# Fitting a minibinder to a YtzH-like protein

How does a small protein grip a surface that mixes charged groups, which are costly to strip of water, with nonpolar side chains, which favor burial? This site on the YtzH-like protein from Bacillaceae poses that problem for a 76-residue minibinder. All structures and effects on binding here are computed, not measured.

Target sequence: MQLNYRDQLMLLKDILSEHESECCGSVAEYEQLERLIRSLMANAEVNDQLKQSLETIYTYCQNGKNSSDITDFIASHKGQLTQWLEDINALS

Starting binder: GSEKEKLLKKAPESAKETVELILNANTPEEATFNLRMAKANNPKLSKEEVDIFIEAFKLVASKDSKIVSKLRKKLL

This is the structural model for those sequences.
């Protein structure tokens, strides 16, 4: 069964919330976020304003995946993670 | 038999439907979602059920220790 975009958004929010609260992640987890975002970006039902936020989060994922210390990288983005989660909630 | 068949035979009867959903996922994200929903559908999962769900997830989605550790924590 394939996830609809609301389920994809729910999973995206859950993972980002865990980054915000626990500052713990991995390359595989960033790759999971990237796949979710690519799928959401391709979905016509997702509004353009939300897609703008998703583009920024995609850049966060690429940078985090390539960082020398993912824990420190996530910690340095805690304020942005909070803002992105608020934006997703307001726009979905 | 395949590793999926071995896992299904190993699974307790109460877990077989959920294990099958996880194993039949088309993407790691679908497998992750199905596994997280198992807790929502049964708040009192046994350790045996959690262990078999995690084994199914590792087979089709990811063996990453951070992903697996977070999922196990969520299910328990």
């Amino acid at each position: 069964m394939q996830l609809n975009y609301r389920d994809q958004l729910m999973l995206l929010k859950d993972i980002l919330s865990e980054h915000e609260s626990e500052c713990c992640g991995s390359v595989a987890e960033y790759e999971q976020l990237e796949r979710l975002i690519r799928s959401l970006m391709a979905n016509a039902e997702v509004n353009d304003q939300l897609k703008q936020s998703l583009e920024t989060i995609y850049t966060y994922c690429q940078n985090g995946k390539n960082s020398s210390d993912i824990t420190d990288f996530i910690a340095s983005h805690k304020g942005q993670l909070t803002q992105w989660l608020e934006d997703i909630n307001a726009l979905s | 038999g395949s590793e999926k068949e071995k896992l299904l035979k190993k699974a307790p009867e109460s877990a077989k439907e959920t294990v099958e959903l996880i194993l039949n996922a088309n993407t790691p994200e679908e497998a992750t979602f199905n596994l997280r929903m198992a807790k929502a559908n049964n708040p009192k999962l046994s350790k045996e059920e959690v262990d078999i769900f995690i084994e199914a997830f590792k087979l089709v989605a990811s063996k990453d220790s951070k992903i697996v550790s977070k999922l196990r924590k969520k299910l328990l």

The binder meets the target through helix 3, helix 5 and a loop. Each mutant is compared with the parent, the best design so far.

## The two contact helices

Q: Classify the effect of E29L+K66R on binding as increased, decreased, or unchanged.

A: Decreased, sharply, in the prediction. In the parent, binder Glu29 forms a salt bridge with target Arg35 and lies against Leu11, Gln32 and Leu36, while binder Lys66 touches target Cys24 and Ser26. Leucine cannot keep that bridge, but the mutant has no reliable modelled placement, and neither mutation can be blamed alone.

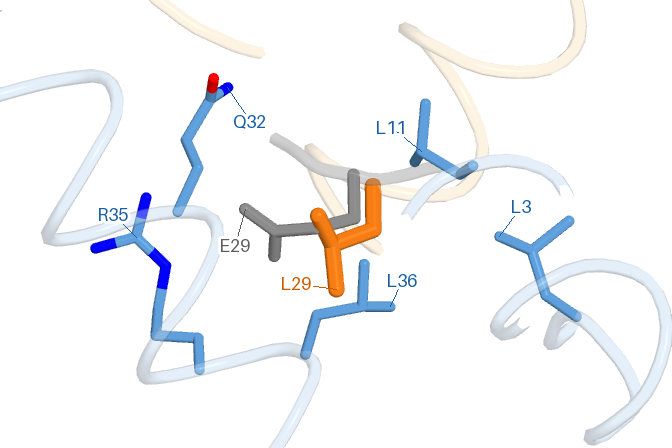
E29L near target Leu11, Gln32 and Arg35, with the old side chain gray, the new one orange and target residues blue. Here and below, any dashes link polar atoms that lie close in one sampled model; the description keeps to bonds found in a majority of the models.

Q: Does P28D+K66I make the binder–target association less stable?

A: No, the predicted association becomes more stable. Binder Pro28 only grazes target Gln32 and Arg35, whereas Asp28 pairs with the arginine's charge. Binder Ile66 keeps the lysine's contacts with target Cys24 and Ser26 and adds Gly25. The charge pair, the fuller cover of this loop, or both may help. This mutant becomes the parent.

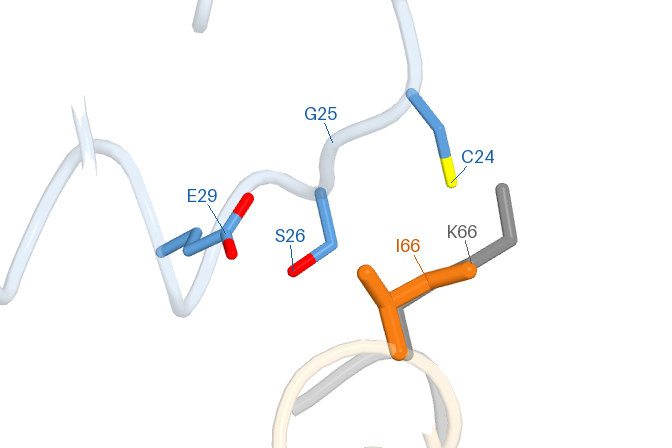
K66I beside target Cys24, Gly25 and Ser26.

Q: What's the binding outcome of E30R+R36A+D64P+K70R?

A: A large predicted reduction, with the binder sitting differently. Ala36 loses the arginine's salt bridges to target Asp14 and Glu18, and Pro64 loses the hydrogen bond to target Ser26. Binder residue 30 moves from target Met1 and Gln2 to Cys24, Gly25 and Glu29, while residue 70 leaves target Cys24 and Glu29 for Glu18 and Glu22. The new contacts apparently cannot repay the losses.

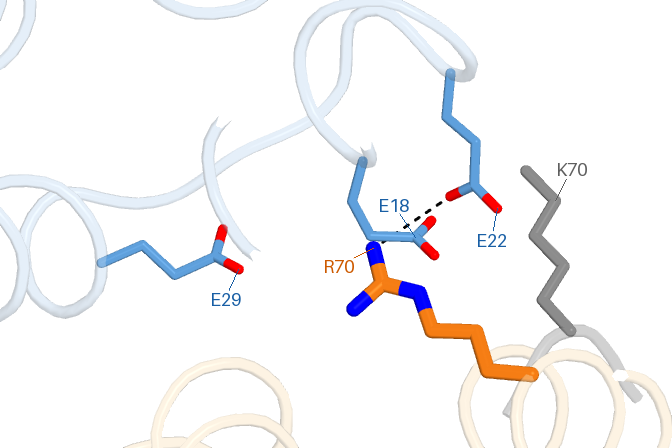
K70R near target Glu18, Glu22 and Glu29, with the old binder laid onto the new pose.

Q: What happens to binding in the E29R+F33R mutant?

A: It likely goes far down, and no dependable arrangement is predicted. The parent's Phe33 rests on target Leu3, Asp7 and Met10, so arginine would bring charge into a largely nonpolar patch. At binder position 29, arginine could turn attraction to target Arg35 into repulsion.

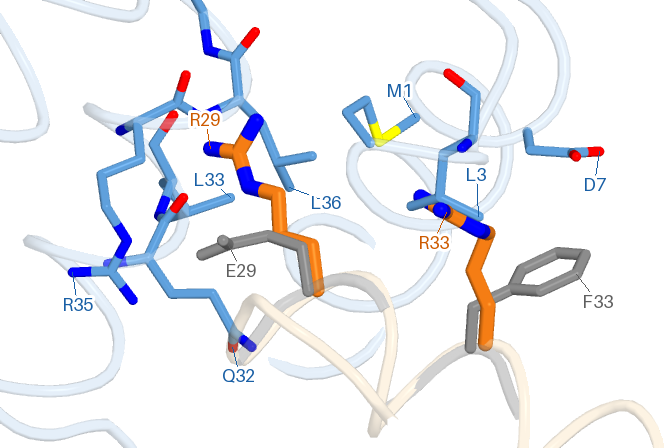
E29R+F33R laid onto the parent's pose, near target Leu3, Asp7 and Arg35.

## Around the target's acidic stretch

Q: Characterise the binding outcome of R36K.

A: Essentially unchanged binding is predicted. Binder Lys36 retains the contact with target Leu11 and the salt bridge to Asp14, but drops the bridge to Glu18. Binder Glu29 and Thr32 also lose some packing. Reaching target Glu18 from position 36 therefore seems dispensable. The parent keeps Arg36.

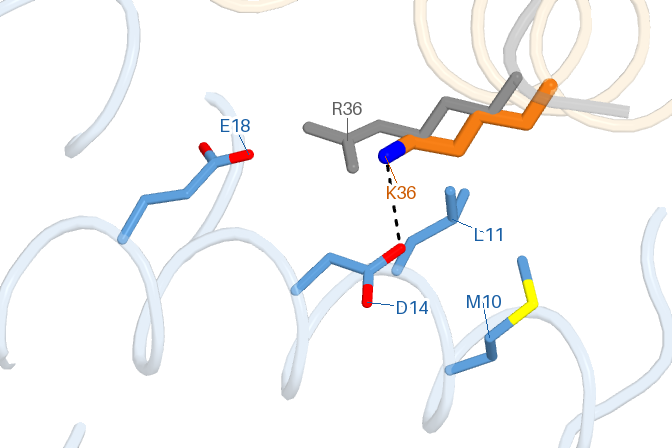
R36K with target Leu11, Asp14 and Glu18.

Q: Is binding increased, decreased, or unchanged by F33D+K70L?

A: Greatly decreased, as computed, with no trustworthy bound structure. Binder Asp33 would replace an aromatic ring with a negative charge near target Asp7. Leucine lacks the amino group that lets binder Lys70 pair with target Glu29 and hydrogen-bond to the Cys24 backbone. Either change could be costly.

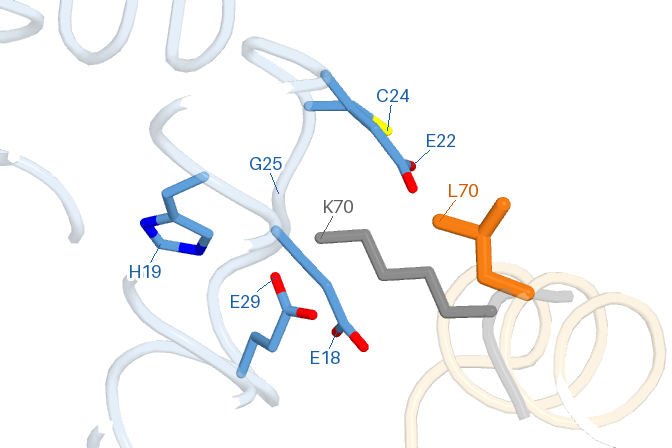
K70L laid onto the parent's pose, near target Cys24 and Glu29.

Q: Does E29D+E30D+R36Q+K70R make the association less stable?

A: Yes, it is predicted to become much less stable. Although most of these mutations preserve charge, shorter aspartates may fail to reach target Arg35 and the Gln2 backbone, and arginine may fit poorly beside target Cys24. Neutral Gln36 also cannot form salt bridges with target Asp14 and Glu18. These remain inferences, since the mutant's placement is uncertain.

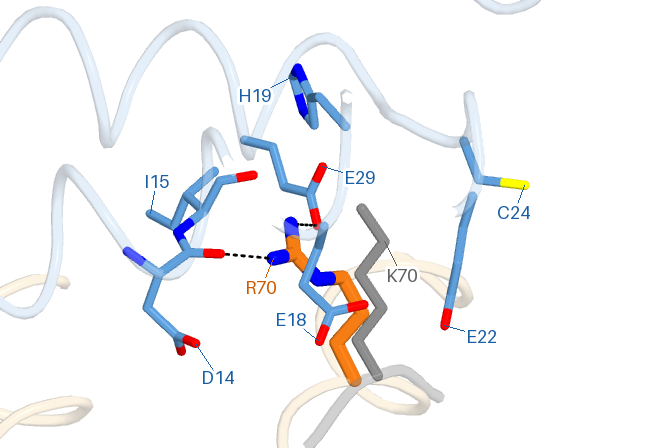
K70R among target Glu18, Glu22, Cys24 and Glu29.

Q: What's the binding outcome of K73E+K74T?

A: A steep reduction is expected. The parent's Lys73 and Lys74 pair with target Glu22 and Glu18, respectively. Reversing one charge and removing the other plausibly spoils the match to this acidic surface, though the model settles on no clear complex.

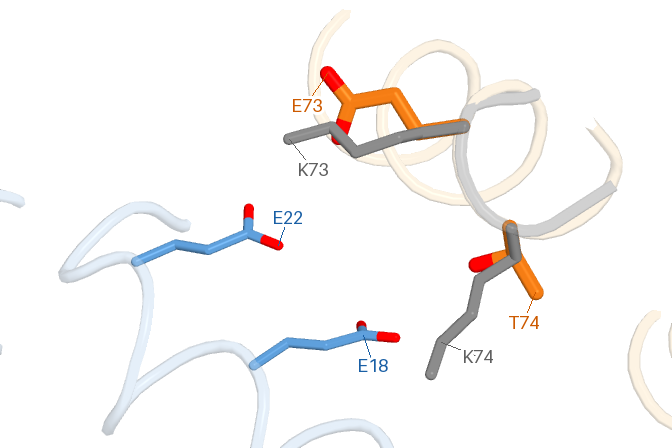
K73E+K74T laid onto the parent's pose, with target Glu18 and Glu22.

Q: What happens to binding in the R36Y mutant?

A: It likely goes up, according to the prediction. Binder Tyr36 gives up the arginine's salt bridges, but hydrogen-bonds to target Asp14 and lies against Met10 as well as Leu11. Binder Lys74 gains a bridge to target Asp14. A ring tipped with a hydroxyl seems well suited to this border between nonpolar and acidic surface. The mutation is carried forward.

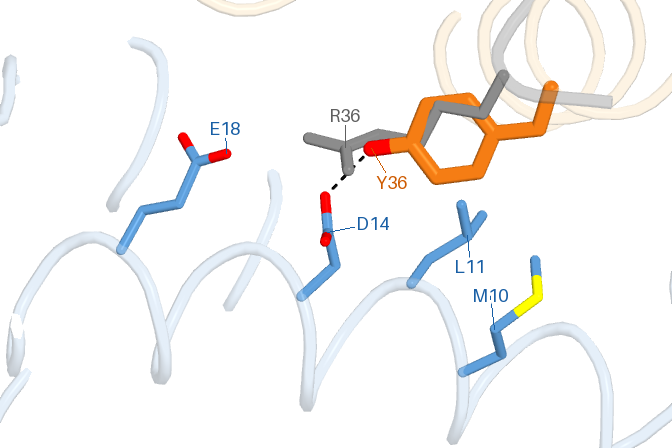
R36Y beside target Met10, Leu11 and Asp14.

## Target Arg35 and the binder's loop

Q: Characterise the binding outcome of E29P.

A: Severely impaired binding is predicted, without a credible docked structure. Proline cannot reproduce binder Glu29's salt bridge to target Arg35, and may lose its packing against target Leu11 and Leu36. It could also distort helix 3, so even this single mutation does not separate charge from backbone shape.

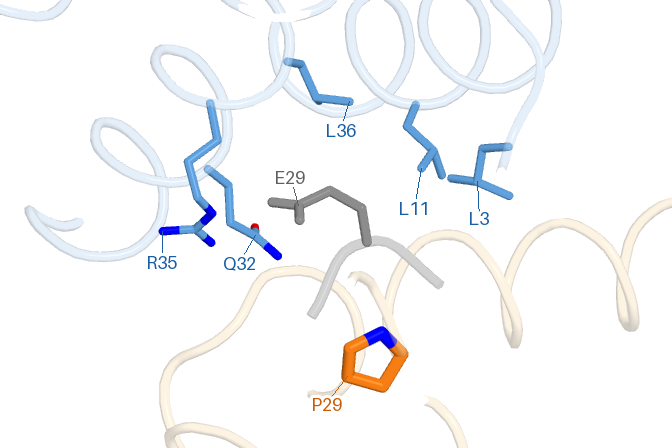
E29P laid onto the parent's pose, near target Leu11, Arg35 and Leu36.

Q: Classify the effect of E29Y+D64W on binding as increased, decreased, or unchanged.

A: Decreased, by a wide predicted margin. Binder Tyr29 reaches target Leu3, Gln8 and Gln32 but forfeits the salt bridge to Arg35. Binder Trp64 merely brushes that arginine, abandoning the aspartate's contacts with target Ser26 and Ala28, and Ile66 slips off target Cys24 and Gly25. Added bulk appears a poor exchange for these specific interactions.

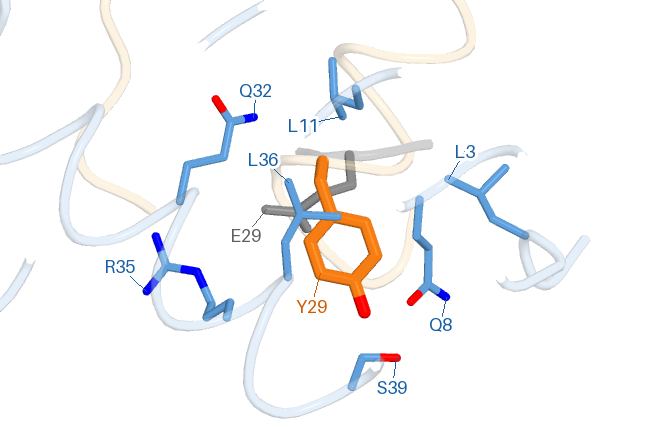
E29Y among target Leu3, Gln8, Gln32, Arg35 and Leu36.

Q: Does D28E+Y36S+D64Y+I66S make the association less stable?

A: Yes, far less stable in the model, which cannot place the binder with confidence. Small serines would cover less of target Met10 and Leu11, and of the target loop from Cys24 to Ser26. Binder Tyr64 may lose the hydrogen bond to target Ser26, while Glu28 keeps the charge facing target Arg35 but changes its reach.

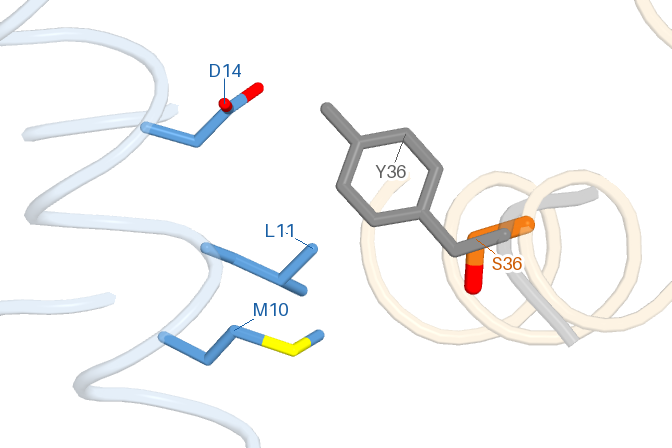
Y36S laid onto the parent's pose, with target Met10, Leu11 and Asp14.

## The nonpolar patch and the charged flanks

Q: What's the binding outcome of N26E+F33H+K70R+K74I?

A: A major computed reduction. Binder His33 keeps target Leu3 and Asp7 but loses the phenylalanine's contacts with Met1 and Met10. Binder Ile74 surrenders the bridges to target Asp14 and Glu18. Binder Arg70 releases target Cys24 while gaining bonds to Glu18 and Gln32, apparently too little compensation. Position 26 makes no lasting contact before or after.

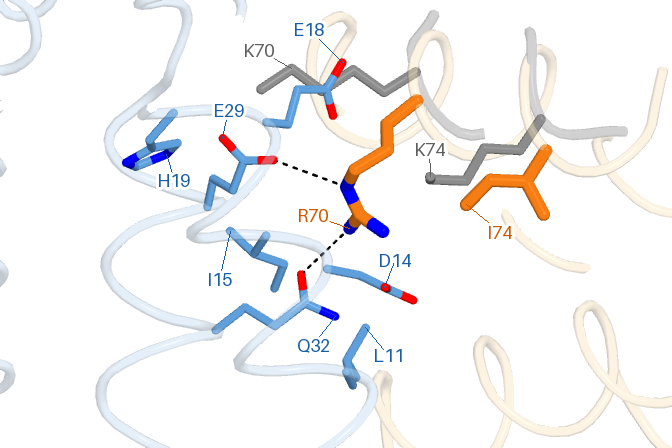
K70R+K74I near target Asp14, Glu18, Glu29 and Gln32.

Q: What happens to binding in the D28N+F33M+D64T+K74H mutant?

A: It likely drops a long way, and the predicted geometry is unreliable. Asparagine and a mostly neutral histidine would remove the parent's salt bridges to target Arg35, Asp14 and Glu18. In the binder, flexible Met33 may fill the nonpolar patch less well than a ring, and Thr64 may miss target Ser26. Their separate costs are unknown.

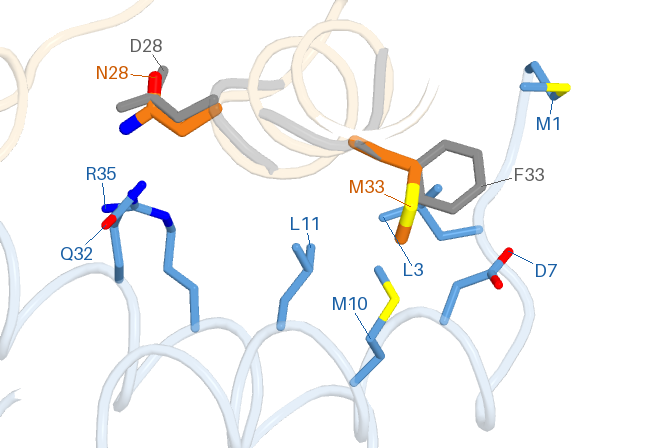
D28N+F33M laid onto the parent's pose, near target Leu3, Met10 and Arg35.

Q: Characterise the binding outcome of G1M+D28L+I66K+K74R.

A: Strongly impaired binding, as modelled. Binder Leu28 trades the salt bridge with target Arg35 for contact with Gln32. Lys66 loses target Gly25, and Arg74 keeps target Asp14 but loses Glu18. The binder's first residue has no steady contact either way. These modest losses may add up, but do not clearly explain so large a fall.

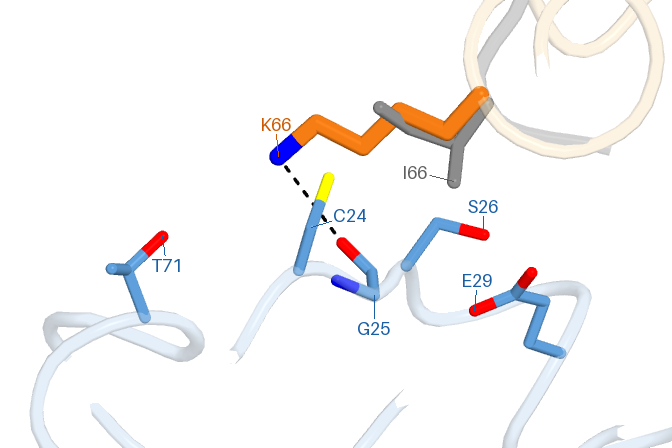
I66K beside target Cys24, Gly25 and Ser26.

Q: Is binding increased, decreased, or unchanged by K9A+D28P+N34I+Y36K?

A: Increased, in the prediction. Binder Ile34 settles against target Met1, which asparagine only skims. Lys36 touches target Met10 and replaces tyrosine's hydrogen bond to Asp14 with a salt bridge, as binder Lys74 loses its own bridge there. Pro28 rests on target Arg35 without the former charge pair, and position 9 stays out of contact. Binder Glu29 leaves target Leu11 and gains a hydrogen bond to Gln32. Nonpolar packing by Ile34 is a plausible contributor, but no mutant isolates it. All four mutations are kept.

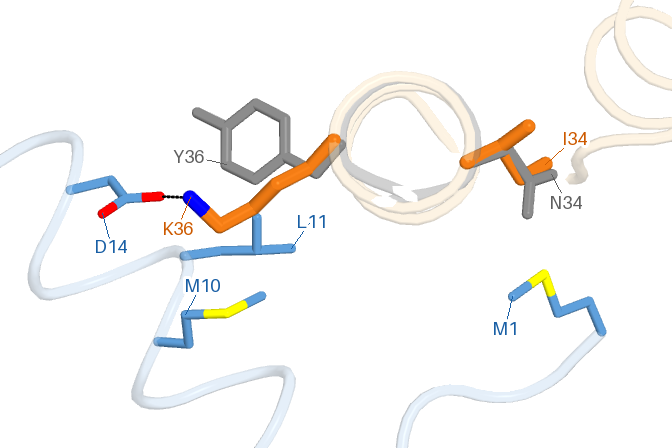
N34I+Y36K with target Met1, Met10 and Asp14.

## The whole interface

This last mutant is the best overall, with far better predicted binding than the start. Its net mutations are K9A+N34I+R36K+K66I.

Final binder: GSEKEKLLAKAPESAKETVELILNANTPEEATFILKMAKANNPKLSKEEVDIFIEAFKLVASKDSIIVSKLRKKLL

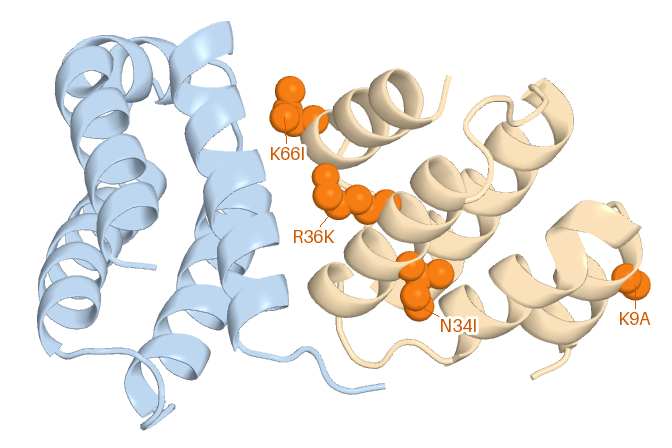
The final complex, with the target pale blue, the binder pale orange and side chains that differ from the start as orange spheres.

On binder helix 3, the predictions favor glutamate at 29 facing target Arg35, and phenylalanine at 33 against target Met1, Leu3 and Met10, perhaps helped by isoleucine at 34. Position 36 suits a side chain that both packs and bonds to target Asp14: arginine and lysine perform similarly, tyrosine beats arginine directly, and lysine appears in the best combination. Position 28 accommodates proline or aspartate.

In the binder's loop and helix 5, they favor Asp64 bonding to target Ser26, isoleucines at 66 and 67 covering the target from Cys24 to Glu29, and lysines at 70 and 74, and possibly 73, facing the target's glutamates.

They disfavor proline at binder position 29. With less certainty, because the mutations come in groups, they also disfavor other replacements there, charged or polar residues at 33, small ones at 36, bulky rings at 64, and loss of positive charge along helix 5.